Researcher: The target is a bacterial DUF4242 domain-containing protein: MFVAVEHTIQDPEAFWAKAGEIVPNLPAHVKLHQCFPNKNGTRGICIWEGESVRAIQSYLDGQVGHVSSNEYFEVENKDSIALPSGITSSARSGRTSDDTTGRRAPGASAPPA

The starting minibinder is: MSKYSPSDERIVRRFIREAERAIREVLPPEEAERKIKLAREIAEKMDSARKAIKSFYFFMNKAVMFSEEAKPEDKERFEKLLEEAYEEAMSQ

Modeller: All structures and binding outcomes here are computed predictions, and none has been measured.

Researcher: The binder's K62, in helix 3, rests against target W16. Does the K62Q mutant lose affinity?

Modeller: Yes, predicted affinity falls sharply, so the starting design remains the incumbent. Glutamine still touches target W16, and the contacts do not readily explain the loss. Lysine's longer, positively charged side chain may suit that aromatic ring better.

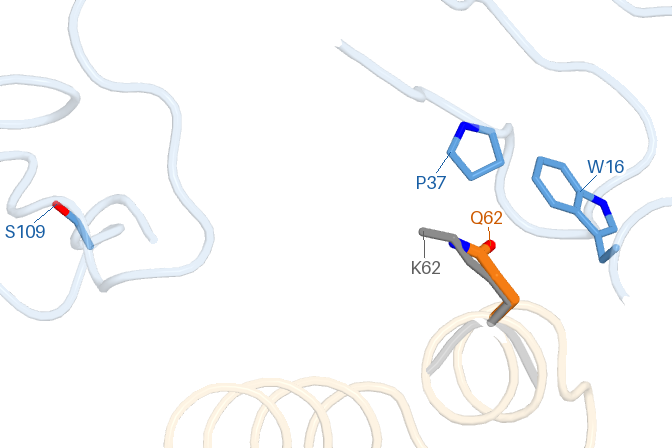
K62Q near target W16 and P37, with the old side chain gray, the new one orange and target residues blue. The close-ups each come from a single predicted structure, whose polar contacts are dashed; some don't hold up in repeat predictions, and the text doesn't count them.

Researcher: Binder E83, in helix 4, only grazes target A91. True or false: E83K weakens binding.

Modeller: False; predicted binding barely shifts, and the incumbent stays. Lysine finds no steady partner, which suggests that charge matters little here.

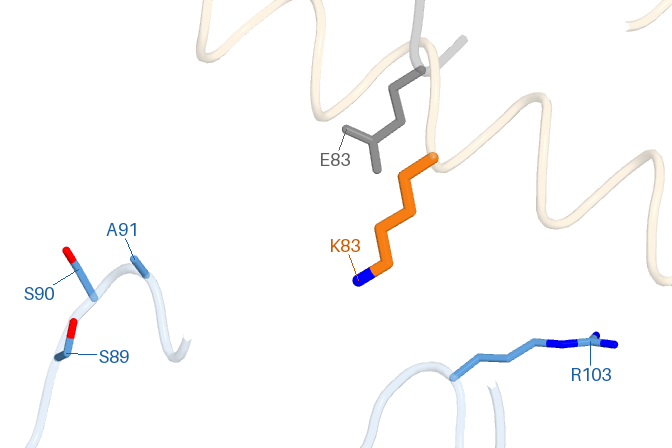
E83K with target A91 and R103.

Researcher: In binder helix 3, Y57 lies against target P112, and F59 against target W16 and A17. What's the binding outcome of Y57S+F59Y?

Modeller: A predicted improvement, making this the incumbent. Serine has no stable contact, while tyrosine keeps both of phenylalanine's partners. Binder S55 loses its hydrogen bond to the target's G20 backbone, and binder Y86 stops packing against target P112. These losses do not explain the gain, and this mutant alone cannot credit either mutation.

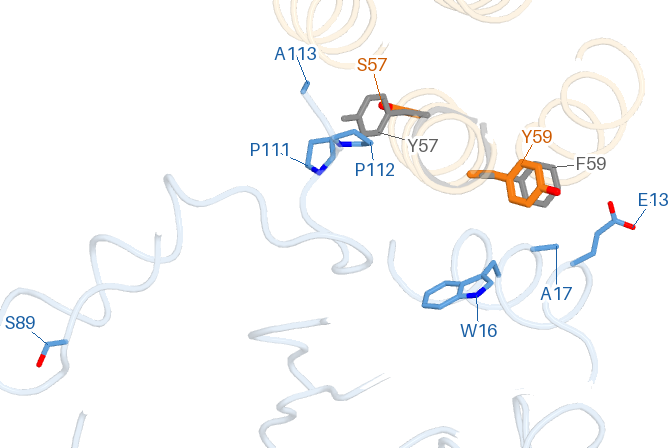
Y57S+F59Y with target W16, A17 and P112.

Researcher: M46, in a binder loop, leans on target E21. Does M46Q leave binding unchanged?

Modeller: No, predicted binding goes up, and M46Q is carried forward. Glutamine hydrogen-bonds to target N25 and the backbone of target E21. The binder also shifts, restoring its S55 bond to target G20. An amide probably satisfies polar groups that methionine could only cover.

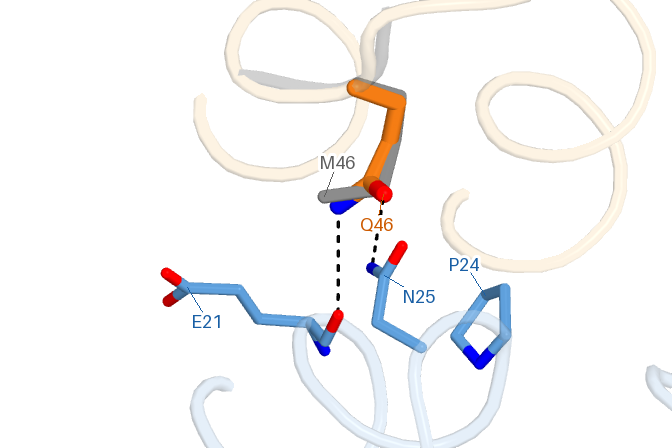
M46Q with target E21 and N25, the old binder overlaid on the new pose.

Researcher: Binder I42, in helix 2, touches target A17, and binder E83 now forms a salt bridge with target R104. Is I42A+E83L predicted to be the better binder?

Modeller: No, it is predicted to be far worse. In a shifted pose, alanine only brushes target A17 and E21, and leucine scarcely reaches target R103 and A105. Since E83K is tolerated, losing isoleucine's hydrophobic bulk is the likelier cause, though that is not isolated.

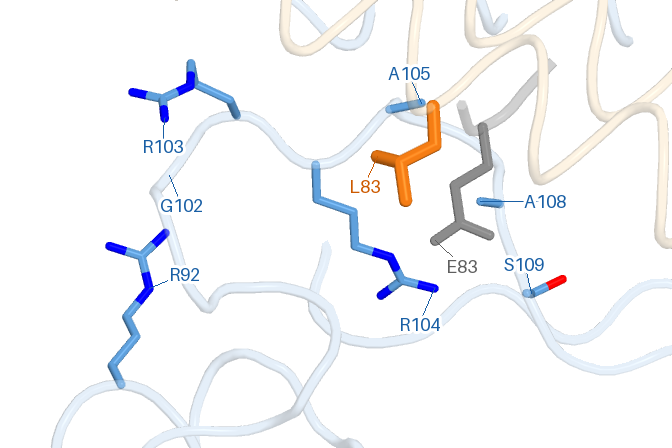
E83L with target R103, R104 and A105.

Researcher: F58, in binder helix 3, nestles against target W16, A19, G20 and T101. Would F58I likely compromise the binder's hold?

Modeller: Yes, the hold is expected to weaken. Isoleucine touches only target G20 and V23. The binder moves, losing its Q46 bond to the target's E21 backbone and its K51 packing against target N25. A branched side chain may cover this helical surface less well than a flat ring.

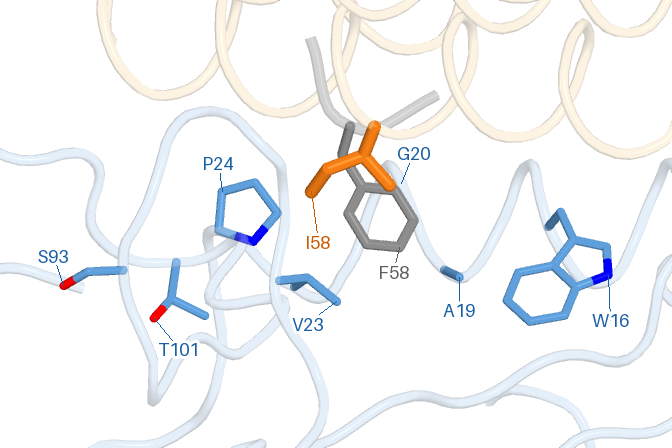
F58I with target W16, A19, G20 and V23.

Researcher: The incumbent's E83 still pairs with target R104. Does the E83R mutant lose affinity?

Modeller: No, predicted affinity is preserved, and the incumbent stands. Arginine makes no lasting contact, so the salt bridge seems dispensable. That adds to the suspicion that I42A drives the earlier loss.

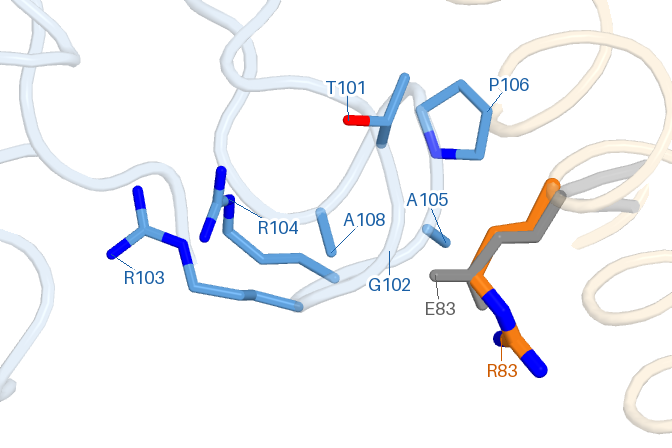
E83R with target R103, R104 and A105.

Researcher: Binder R34, in helix 2, forms a salt bridge with target E13, while binder Y59 sits against target W16 and A17. True or false: R34L+Y59W makes a weaker binder.

Modeller: True, it is predicted to be much weaker. No reliable pose emerges, so new contacts cannot be assigned. Tryptophan may be too bulky, or the lost salt bridge may matter; this pair cannot distinguish the two.

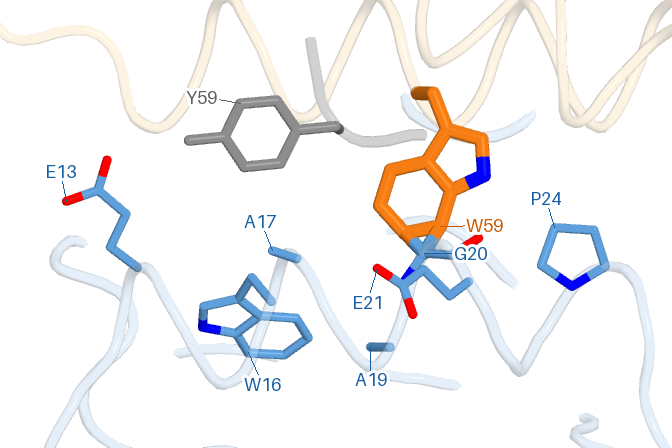
Y59W with target W16, A17 and G20.

Researcher: Binder F58 covers target W16, A19, G20 and T101. What's the binding outcome of F58W?

Modeller: A predicted reduction. Tryptophan keeps the first three partners and reaches target V23 and P111. However, the pose shifts, binder K54 leaves target P24, and binder S55 loses its bond to target G20. With isoleucine also worse, phenylalanine's shape seems to fit best without displacing its neighbours.

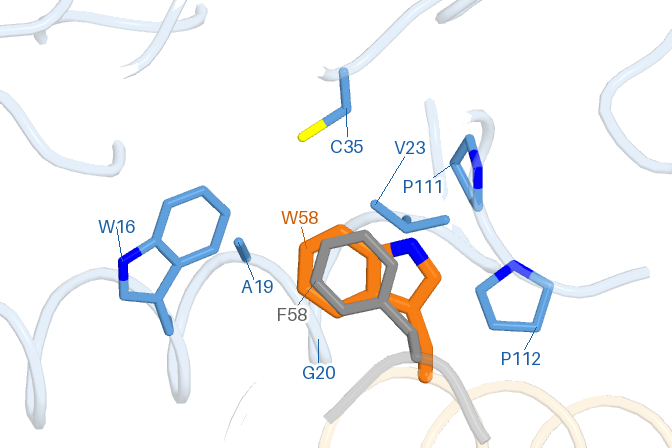
F58W with target W16, A19, G20, V23 and P111.

Researcher: Binder K45, in helix 2, packs against target E21 and forms a salt bridge with it. Binder K54, in helix 3, rests on target P24. Does K45E+K54L leave binding unchanged?

Modeller: No, predicted binding drops steeply, and the binder cannot be placed with confidence. Putting a glutamate opposite target E21 plausibly turns attraction into repulsion, but K54L could contribute too.

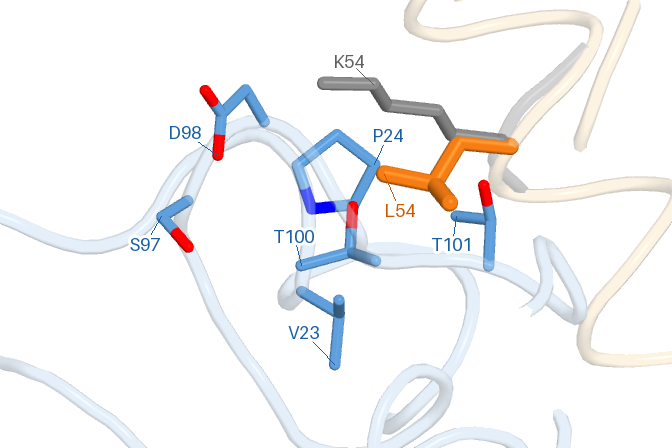
K54L with target V23 and P24, the mutant overlaid on the earlier design's pose.

Researcher: E87, in binder helix 4, makes only glancing contact with target R103. Is E87F predicted to be the better binder?

Modeller: No, it is predicted to be comparable and is not kept. Phenylalanine settles against target A105 as the pose shifts. As with binder position 83, contacts with this stretch of the target appear to count for little.

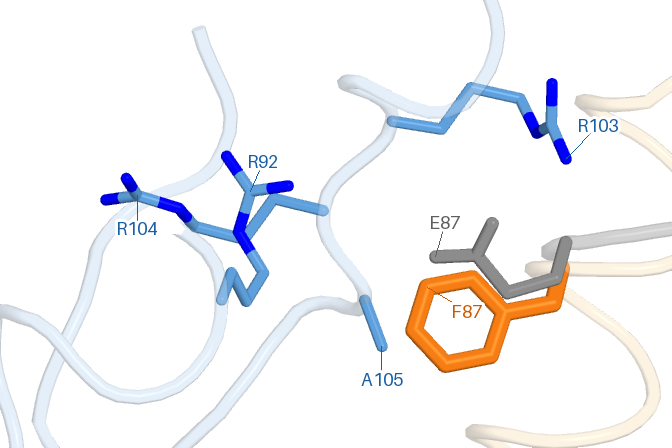
E87F with target R103 and A105.

Researcher: Binder R34 pairs its charge with target E13. Would R34G likely compromise the hold?

Modeller: Unlikely; the modelled hold stays about the same, and the incumbent remains. The pose shifts and glycine has no steady contact, so this salt bridge also looks expendable. That points toward Y59W in the earlier pair, although leucine need not behave like glycine.

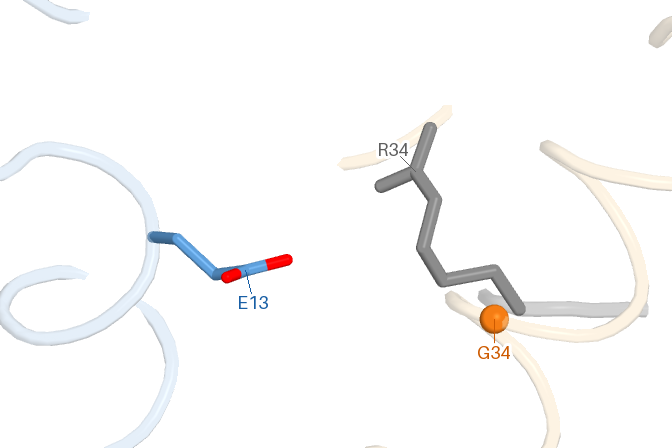
R34G with target E13.

Researcher: Binder Y59 lies against target W16 and A17. Does the reversion Y59F lose affinity?

Modeller: Yes, predicted affinity is lost, so tyrosine stays. Phenylalanine touches the same two residues in a shifted pose. This isolates a benefit from tyrosine's hydroxyl, although no hydrogen bond appears to explain it. It may influence how the ring seats.

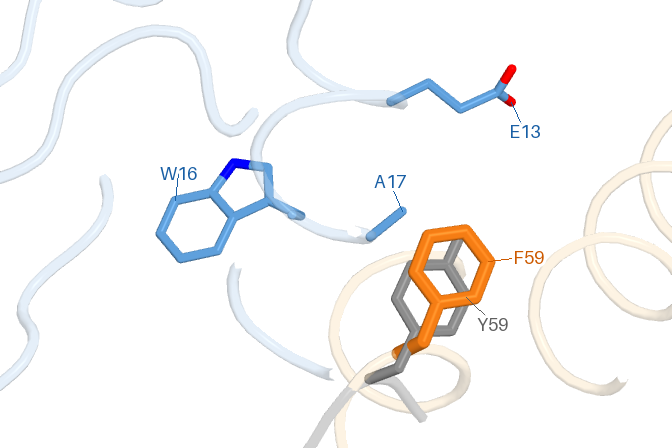
Y59F with target E13, W16 and A17.

Researcher: L38, in binder helix 2, presses against target E13. True or false: L38V weakens binding.

Modeller: False, predicted binding strengthens, and this mutant becomes the incumbent. Valine only skims target A17. The binder moves, giving up its I42 packing against target A17 and its K51 packing against target N25. The contacts do not account for the gain; perhaps a smaller side chain lets the helix settle more comfortably.

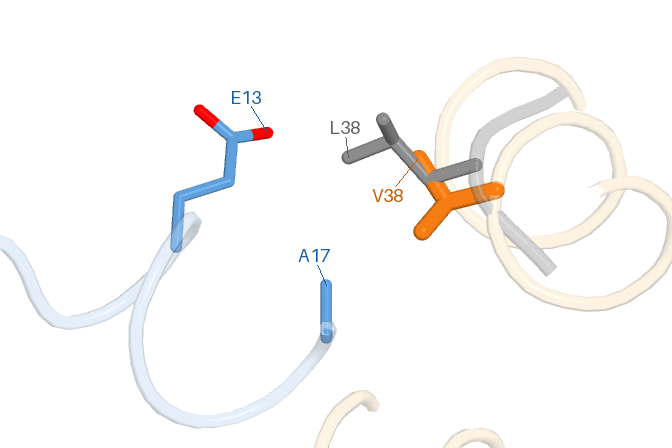
L38V with target E13 and A17.

Researcher: The binder's loop residue Q46 hydrogen-bonds to target N25 and the backbone of target E21. What's the binding outcome of Q46E?

Modeller: A large predicted reduction. Glutamate keeps the bond to target N25 but loses the backbone bond, and new contacts elsewhere do not compensate. Like methionine, it lacks glutamine's side-chain hydrogen-bond donor, which may explain why both fare worse. Its negative charge could also repel target E21.

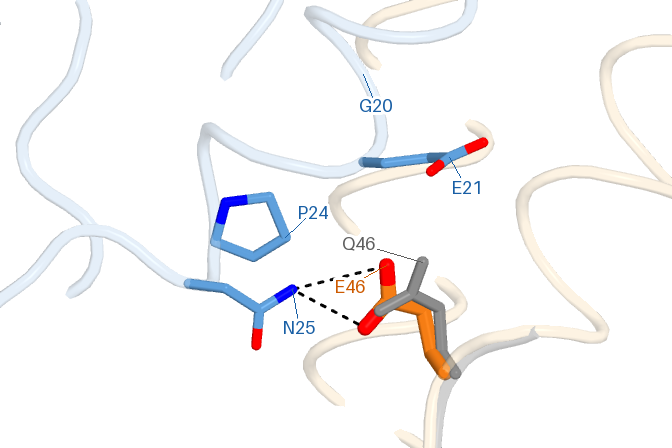
Q46E with target E21 and N25, the old binder overlaid on the new pose.

Researcher: F66, in binder helix 3, sits among target W16, P37, N40 and G41. Does F66Y leave binding unchanged?

Modeller: Yes, predicted binding is essentially unchanged, so the incumbent stays. Tyrosine keeps all four partners, although the pose shifts and binder F58 trades target W16 for target L32. The shared ring probably does the work, with the hydroxyl adding little.

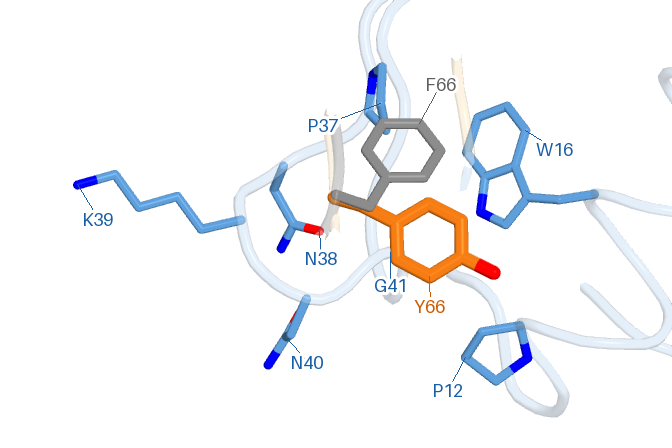
F66Y with target W16, P37, N40 and G41, the old binder overlaid on the new pose.

Researcher: Which design is best overall?

Modeller: The one carrying L38V+M46Q+Y57S+F59Y, which has a confidently modelled interface and is predicted to bind far better than the start. Its sequence is: MSKYSPSDERIVRRFIREAERAIREVLPPEEAERKIKVAREIAEKQDSARKAIKSFSFYMNKAVMFSEEAKPEDKERFEKLLEEAYEEAMSQ

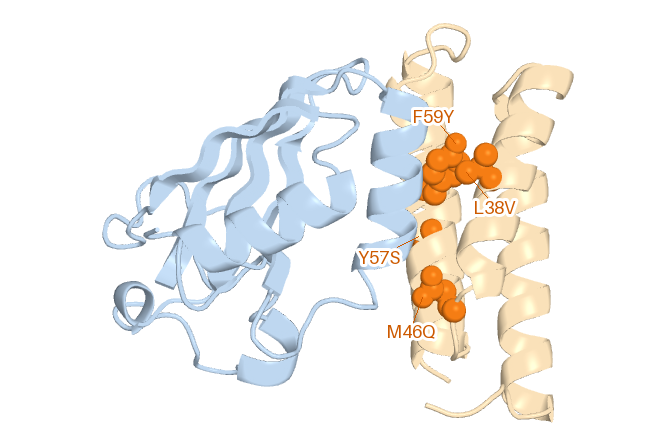
The whole final complex, with the target pale blue, the binder pale orange and side chains that differ from the start as orange spheres.

Researcher: What does this target want from a binder?

Modeller: The predictions favor aromatic rings around target W16: phenylalanine at binder position 58, tyrosine at 59 and either at 66, with lysine rather than glutamine at 62. Beside target E21 and N25, they favor glutamine at binder position 46, whose neutral amide can both donate and accept hydrogen bonds. In binder helix 2, they prefer the smaller valine at 38, and probably isoleucine's bulk at 42 and a positive charge at 45.

The modelled interface also joins binder K35 to target E13, binder K51 and K54 to target P24, and binder S55 to the target's G20 backbone, though none of these binder residues is mutated alone. Binder positions 34, 83 and 87 look tolerant.

The predictions argue against isoleucine or tryptophan at binder position 58 and glutamate at 46. Less certainly, because the evidence comes from paired mutations, they also disfavor alanine at 42, glutamate at 45 and tryptophan at 59.